Target, a carboxypeptidase regulatory-like domain-containing protein from Pirellulaceae: MKRLSAFLFHRRWALAFAVLLTSGCGDGKTSDTYSVSGNITYDGKPLPRGNIMFSPDASANNKGPGAIAEIKDGKYQTLPEKGVTGGSYVLTINGYDGVPIPSGEGGMNEMGKPLFQSYDTKVDLPKEDTQHDIEVPKQK

Starting design, a 67-residue minibinder: QNPFELSPERQKDFKFVIREVRKLGRKKGFSKSYVKLIINVGRQIILRAKGNPSPEKYFKILKQYIQ

Structure prediction before any mutation:
Amino acid sequence: MKRLSAFLFHRRWALAFAVLLTSGCGDGKTSDTYSVSGNITYDGKPLPRGNIMFSPDASANNKGPGAIAEIKDGKYQTLPEKGVTGGSYVLTINGYDGVPIPSGEGGMNEMGKPLFQSYDTKVDLPKEDTQHDIEVPKQK
Amino acid sequence: QNPFELSPERQKDFKFVIREVRKLGRKKGFSKSYVKLIINVGRQIILRAKGNPSPEKYFKILKQYIQ
Repeated sequence: MKRLSAFLFHRRWALAFAVLLTSGCGDGKTSDTYSVSGNITYDGKPLPRGNIMFSPDASANNKGPGAIAEIKDGKYQTLPEKGVTGGSYVLTINGYDGVPIPSGEGGMNEMGKPLFQSYDTKVDLPKEDTQHDIEVPKQK
Repeated sequence: QNPFELSPERQKDFKFVIREVRKLGRKKGFSKSYVKLIINVGRQIILRAKGNPSPEKYFKILKQYIQ
């Protein structure tokens, strides 16, 4: 059985097109991005929901683009169309309990309540697809 | 009011952010799922903001993740 077959095939076509354009041999203007994935915990428990903002650390001379990954069930991965270029990053992590709460318009906020104030940490990321596990320490 | 809910004024700022993020996401060709992630992050930035910065400042912060 094919999973995510219809729209993933469409995005694969777009990615293949982009790869063909960027794979031109010898022109020297190749821009590579790499995936980042991993486990993420808060106070030793899998972080139910959240996001990670990968901000290039300008003080360490990283002028690359930023990226964001969604956290679910203690795991995260950058999306295929938007990874990192490597170097020094500041990660800003927001985490939620994943217990739906009412939103103001009669709908539900599926993320739930924040578990902590934003947590910042620095990381040096390689110029390759990589796994980086994160522990967010308990807030007082 | 619910501290995990945007005030009416901040909902107005958030609607501006949604519009600008979607516009830029379409221009850059990002998926709806990535644009939705950026919008959700924008909501949290606005919820936790100190003072009353302009909605354009929120969009400027998010812009670096849609490029």

The site was a face of target strands, with hydrophobic M53 and I68 bordered by polar N51, S55, N94 and Y96. The binder covered it with helix 2 and the end of helix 3, while its loops reached target K82 and P114. All structures and binding effects here were inferred by computation, and none was observed experimentally.

## Step 1: F4D/Q44Y

Binder F4, in the N-terminal loop, lay against target I101, K113 and P114, and Q44 in helix 2 hydrogen-bonded to target Y96. Summary for F4D/Q44Y: a predicted setback. D4 only grazed target N109, and Y44 touched Y96 without the bond. Either loss could have mattered, and the starting design remained the incumbent.

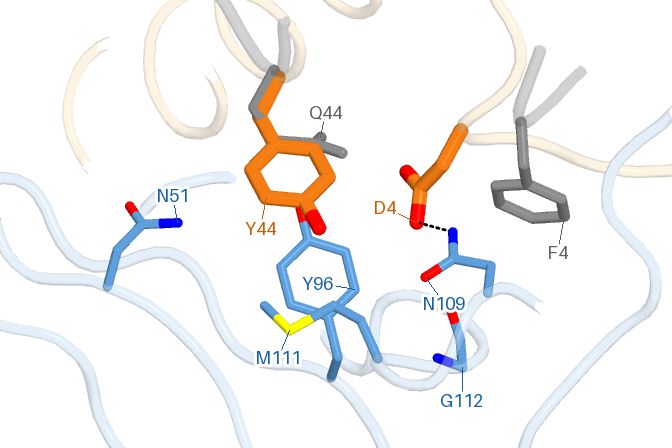
F4D/Q44Y near target Y96 and N109, with the old binder laid onto the new pose, old side chains gray, new ones orange and target residues blue. Only one of the repeated predictions is pictured each time, with dashes for its possible hydrogen bonds; some don't hold up in repeat predictions, and the text doesn't count them.

## Step 2: R48L

R48, in binder helix 2, hydrogen-bonded to target N94 and S118. Bottom line on R48L: poorer predicted binding. Leucine merely brushed target N94, Y96 and P114. This polar patch probably suited a longer side chain able to donate hydrogen bonds.

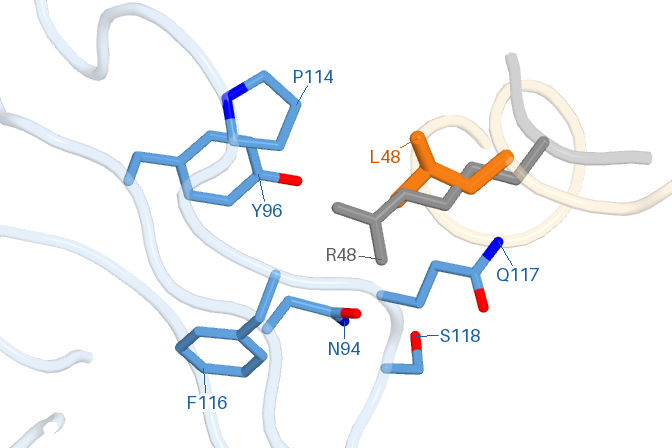
R48L with target N94, Y96, P114 and S118.

## Step 3: L37P

Binder L37, in helix 2, rested on target I68, A69 and E70. For modelled binding, L37P was neutral, and it was not kept. Proline met target E70 and L79, and binder Y34 picked up target E81. Proline usually strains a helix, but the new contacts may have offset that cost.

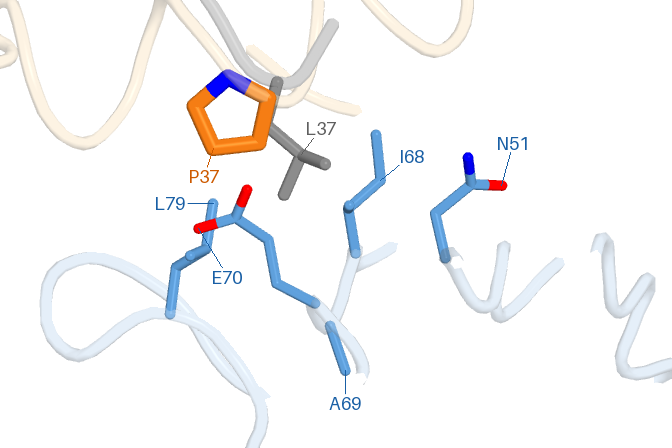
L37P with target I68, A69, E70 and L79.

## Step 4: N40Q

N40, in binder helix 2, had no lasting contact with the target. Summary for N40Q: a large predicted improvement, and a new incumbent. Q40 lay against target M111. Its extra methylene probably supplied the reach that asparagine lacked.

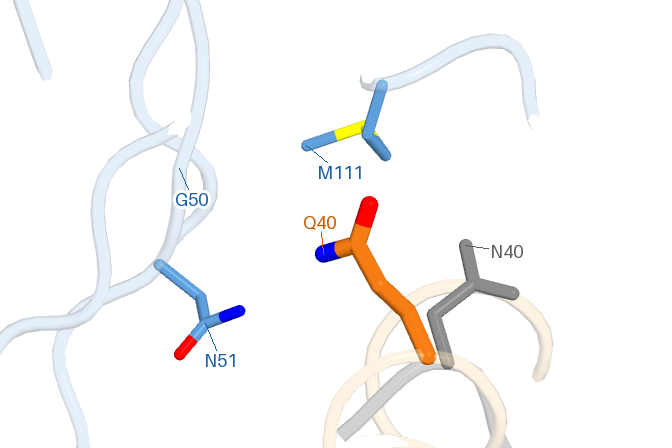
N40Q with target G50, N51 and M111.

## Step 5: Y65F

Binder Y65, in helix 3, sat on target M53, G66, A67 and I68 and hydrogen-bonded to S55. Bottom line on Y65F: weaker predicted binding. Phenylalanine kept the packing but lost the bond, suggesting that the hydroxyl mattered in its own right.

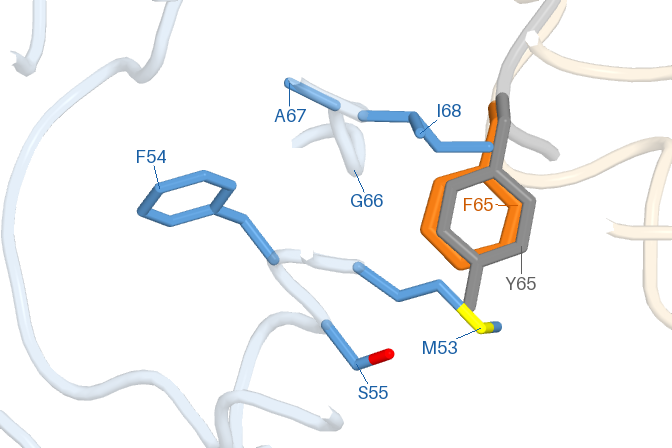
Y65F with target M53, S55, G66 and I68.

## Step 6: E5T/L6K

In the binder's N-terminal loop, E5 skimmed target S103 and G104, and L6 leaned on target E105. For computed binding, the pair was strongly detrimental. Neither new residue held a contact, the pose moved, and binder F4 left target K113 and P114. The loop seemed to have lost its seating, though neither swap could be singled out.

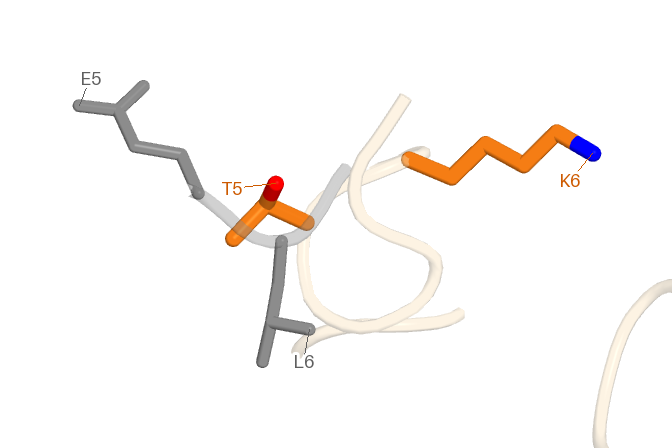
E5T/L6K, with the old binder overlaid on the new pose and no target residue close enough to draw.

## Step 7: L6D

Binder L6, which touched target E105, was now changed alone. Summary for L6D: a large predicted setback. D6 found no partner, and the binder shifted, losing F4's contacts with target K113 and P114 and Q11's bond to the target G104 backbone. Repulsion from E105 was possible, but lost leucine packing would also fit the result with lysine.

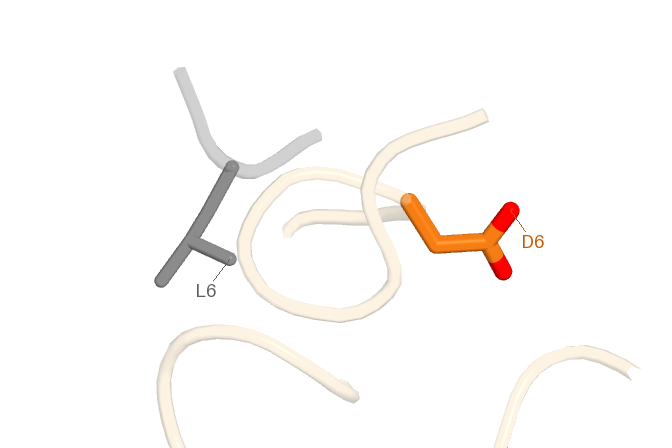
L6D, with the old binder overlaid on the new pose and no target residue within drawing range.

## Step 8: Y65W

Binder Y65 combined packing around target M53 and I68 with its bond to S55. Bottom line on Y65W: much poorer predicted binding. Tryptophan kept the packing partners but lost the bond, and the pose changed. The larger ring probably added a problem of fit to the missing hydroxyl.

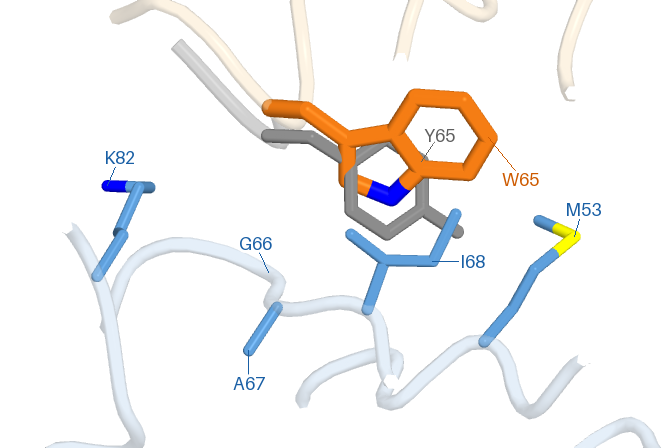
Y65W near target M53, G66 and I68, with the old binder overlaid on the new pose.

## Step 9: L37N/K57E

Binder L37 covered target I68, A69 and E70, while K57 in helix 3 had no regular partner. For predicted binding, L37N/K57E was beneficial, and both swaps joined Q40 in the incumbent. N37 met target E70 and L79, and E57 stayed free. In a shifted pose, binder F4 traded target K113 for F116 and Q117. That reseating may have helped, but the credit could not be divided between the swaps.

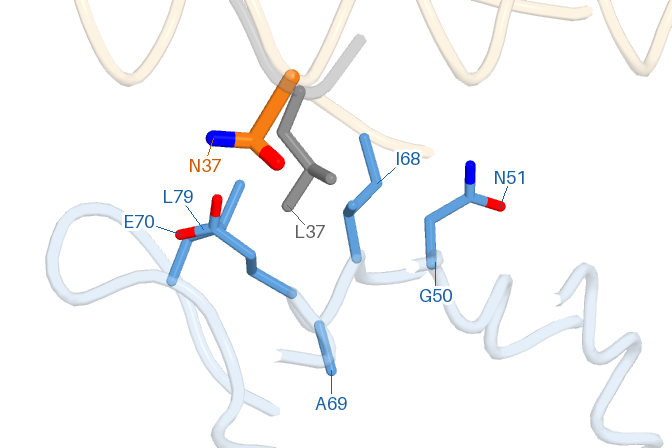
L37N with target I68, A69, E70 and L79.

## Step 10: N37L/G51D

Binder N37 touched target E70 and L79, and binder G51 sat in a loop without a steady contact. Summary for N37L/G51D: a large computed setback. L37 regained target I68 and A69, D51 made no contact, and the pose moved, taking binder F4 off target F116 and Q117. This step alone could not show which swap was responsible.

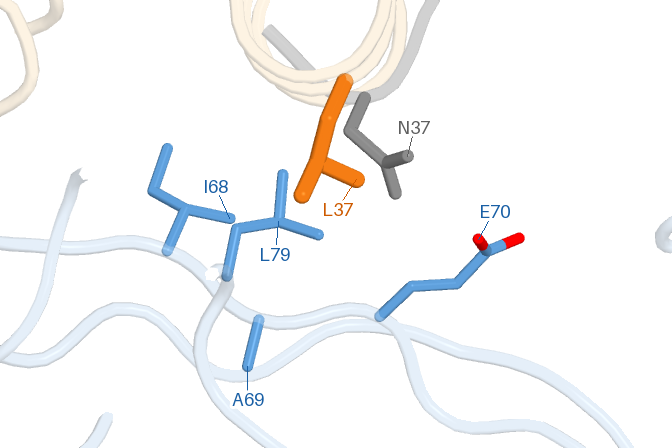
N37L with target I68, A69, E70 and L79.

## Step 11: Q40N/A49S

Binder Q40 rested on target M111, while the binder's loop residue A49 had no stable partner. Bottom line on Q40N/A49S: far weaker modelled binding. Neither new residue engaged the target, and as the pose shifted, binder Y65 lost packing against target F54 and S55. Losing M111 was a likely cause, given step 4, though A49S may have contributed.

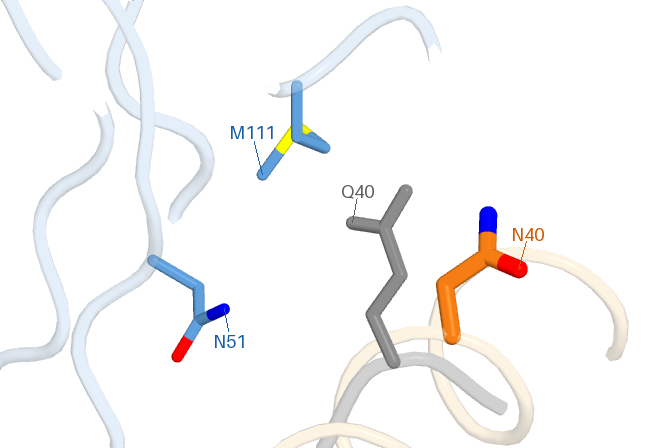
Q40N with target N51 and M111.

## Step 12: Q67M

The binder's last residue, Q67, hydrogen-bonded through its backbone to target K82. For predicted binding, Q67M was neutral, so the incumbent stood. Methionine only brushed K82, suggesting that this terminal bond contributed little.

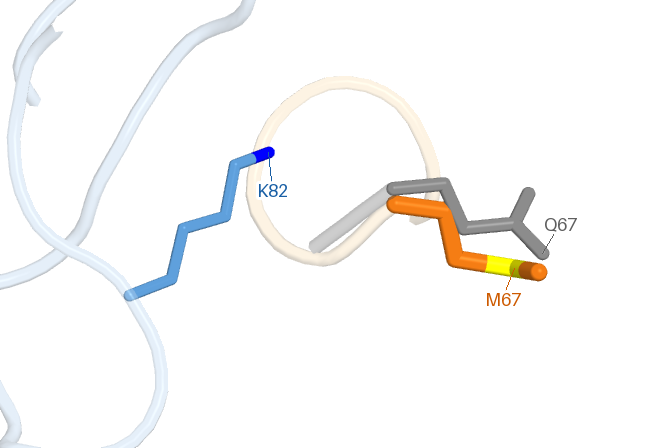
Q67M with target K82.

## Step 13: Q40V/I66G/Q67I

Binder Q40 touched target M111. In the binder's tail, I66 grazed target I68 and K82, and Q67 bonded to K82. Summary for the triple swap: a large predicted setback. The binder could not be placed reliably, so there were no trustworthy contacts to explain the result.

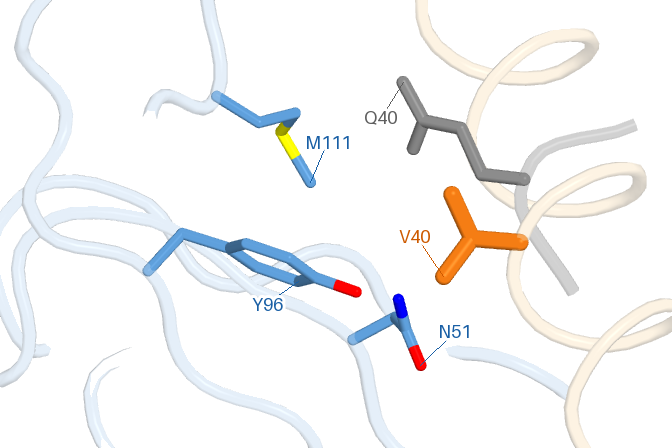
Q40V with target N51, Y96 and M111.

## Step 14: G51D

Binder G51, which made no lasting target contact, was changed alone. Bottom line on G51D: much poorer computed binding. D51 made none either, yet binder F4 lost target F116, R48 lost target T92, and Q64 lost its backbone bond to target G66. Glycine may have allowed a loop shape that aspartate disfavored. This swap could by itself have accounted for step 10.

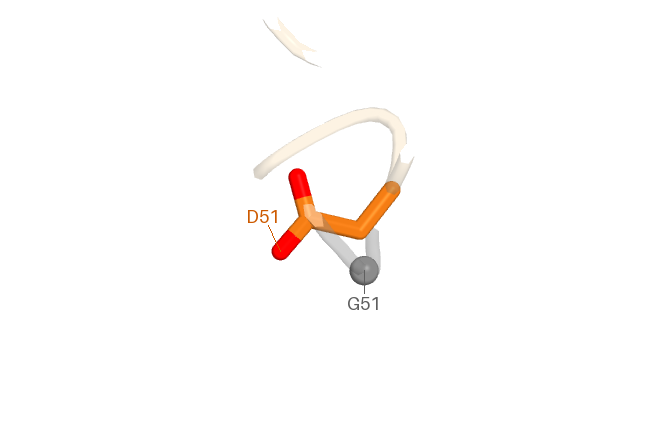
G51D, with no target residue near enough to draw.

## Step 15: Q44Y

Binder Q44 lay against target N94 and hydrogen-bonded to Y96. For modelled binding, Q44Y was strongly detrimental. Tyrosine touched both without the bond, and the pose moved, pulling binder F4 from target F116 and Q117. The ring was probably too bulky for this spot.

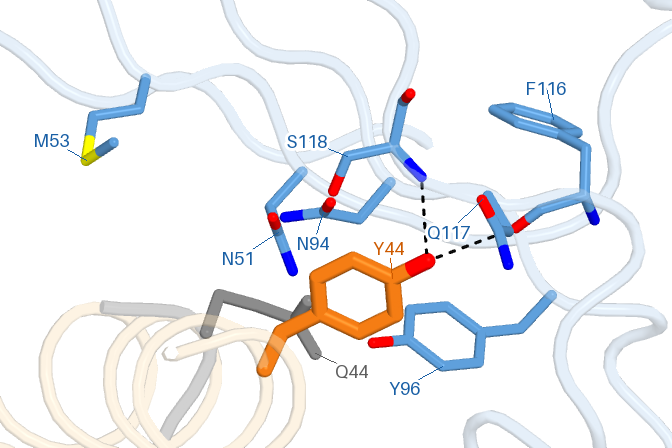
Q44Y with target N51, M53, N94 and Y96.

## Step 16: S7T/N37L/Q44N

On the binder, loop residue S7 had no steady partner, N37 touched target E70 and L79, and Q44 engaged target N94 and Y96. Summary for S7T/N37L/Q44N: a predicted improvement, with all three carried forward. T7 stayed free, L37 returned to target I68, A69 and E70, and N44 hydrogen-bonded to both target N51 and Y96. Binder R48 also gained a bond to target T92. The shorter amide may have fitted better, but its share was not isolated.

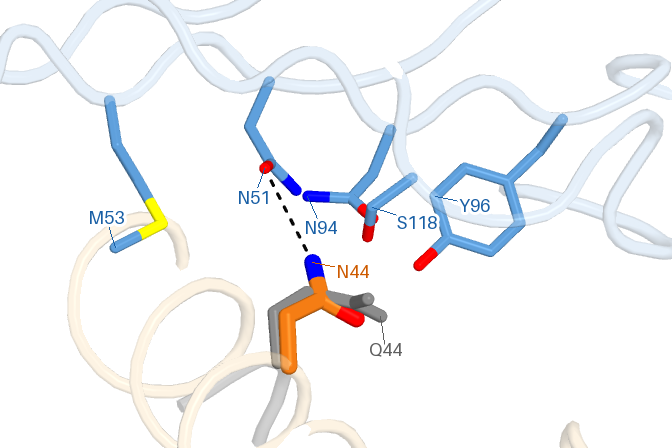
Q44N with target N51, N94 and Y96.

## Step 17: L37F

The restored binder L37 lay across target I68, A69 and E70. Bottom line on L37F: far poorer predicted binding. Phenylalanine added target N51, L79 and M111, but the pose shifted, separating binder Y34 from target K82 and R48 from target T92 and S118. The ring apparently gained its local contacts by displacing the rest of helix 2.

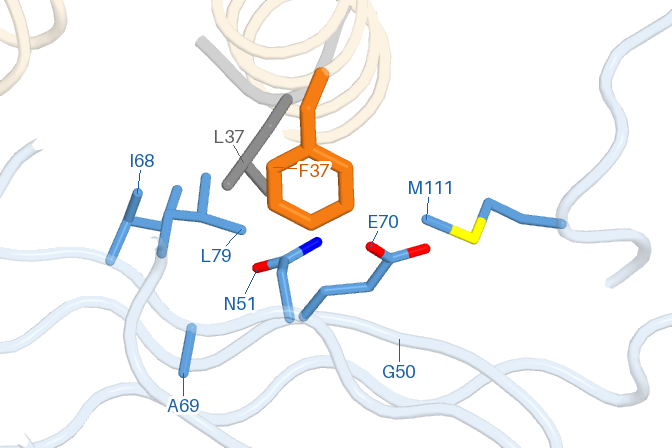
L37F with target N51, I68, E70, L79 and M111.

## Step 18: N44V

Binder N44 bonded to target N51 and Y96 and touched N94. For computed binding, N44V was neutral, and asparagine stayed. Valine nestled against target M53 and N94. That packing may have made up for the bonds, suggesting that compactness mattered more here than polarity.

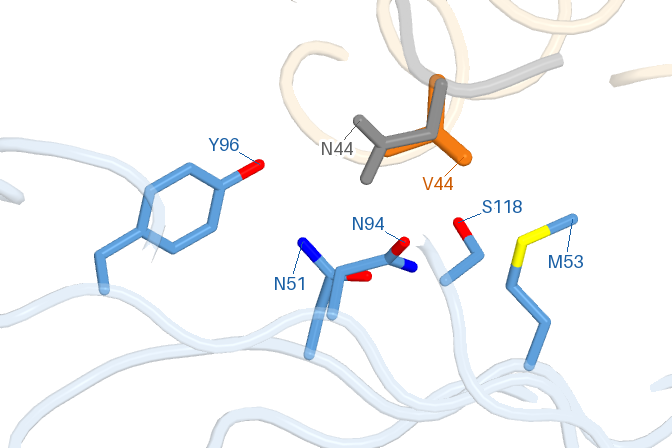
N44V with target N51, M53, N94 and Y96.

## Step 19: Y34V/Q67D

Binder Y34, in helix 2, contacted target I68, L79 and K82, while Q67 now bonded to the backbone of target G66, K82 and G83. Summary for Y34V/Q67D: a neutral change in the prediction, and not adopted. V34 kept only target L79, and D67 disengaged. Either the lost contacts were dispensable or new ones, such as binder F30 against target K82, compensated.

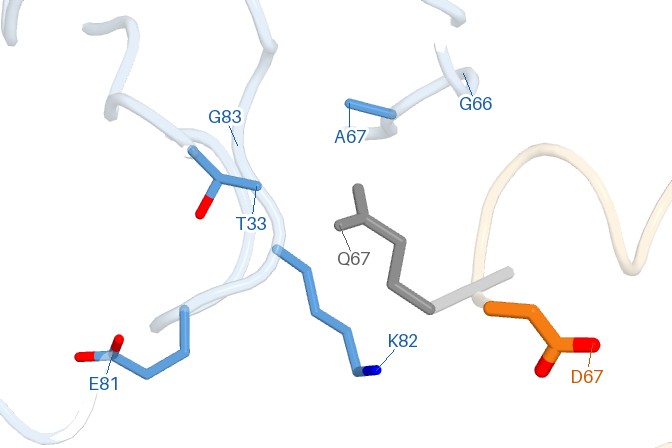
Q67D with target G66, K82 and G83.

## The final design

The best design was the incumbent from step 16: QNPFELTPERQKDFKFVIREVRKLGRKKGFSKSYVKLIIQVGRNIILRAKGNPSPEEYFKILKQYIQ

It carried S7T/N40Q/Q44N/K57E, with position 37 back at leucine. It was predicted to bind far better than the start, through a confidently modelled interface.

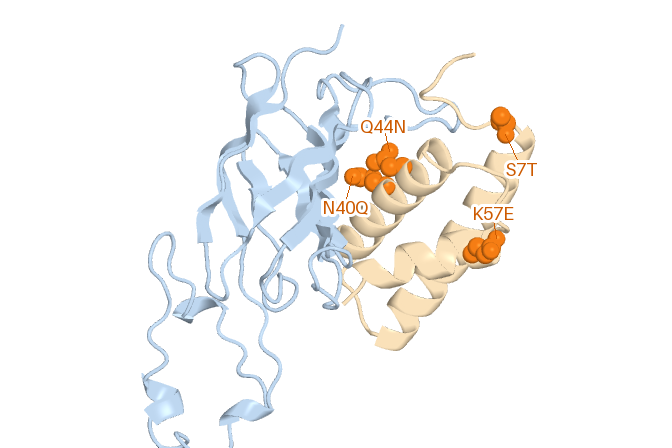
The final complex, with the target pale blue, the binder pale orange and side chains that differ from the start as orange spheres.

## What the target wanted

The predictions favored a binder that covered target M53 and I68 with L37, V41, I45 and Y65, although V41 and I45 were never varied. The clearest preferences were glutamine at binder position 40, long enough to reach target M111, and tyrosine at 65, with a hydroxyl for target S55. Arginine was preferred to leucine at 48, where it finally bonded to target T92 and formed a salt bridge with target D120. Position 44 suited compact asparagine or valine. The favored designs also retained binder F4, L6 and G51, and the backbone bond from Q64 to target G66, while positions 34 and 67 tolerated change.

The predictions argued against aromatic bulk at binder positions 37 and 44, shortening Q40, removing the Y65 hydroxyl, putting a charge at 6, and replacing G51 with aspartate. Extra contacts at one position were no advantage when the rest of the interface came unseated.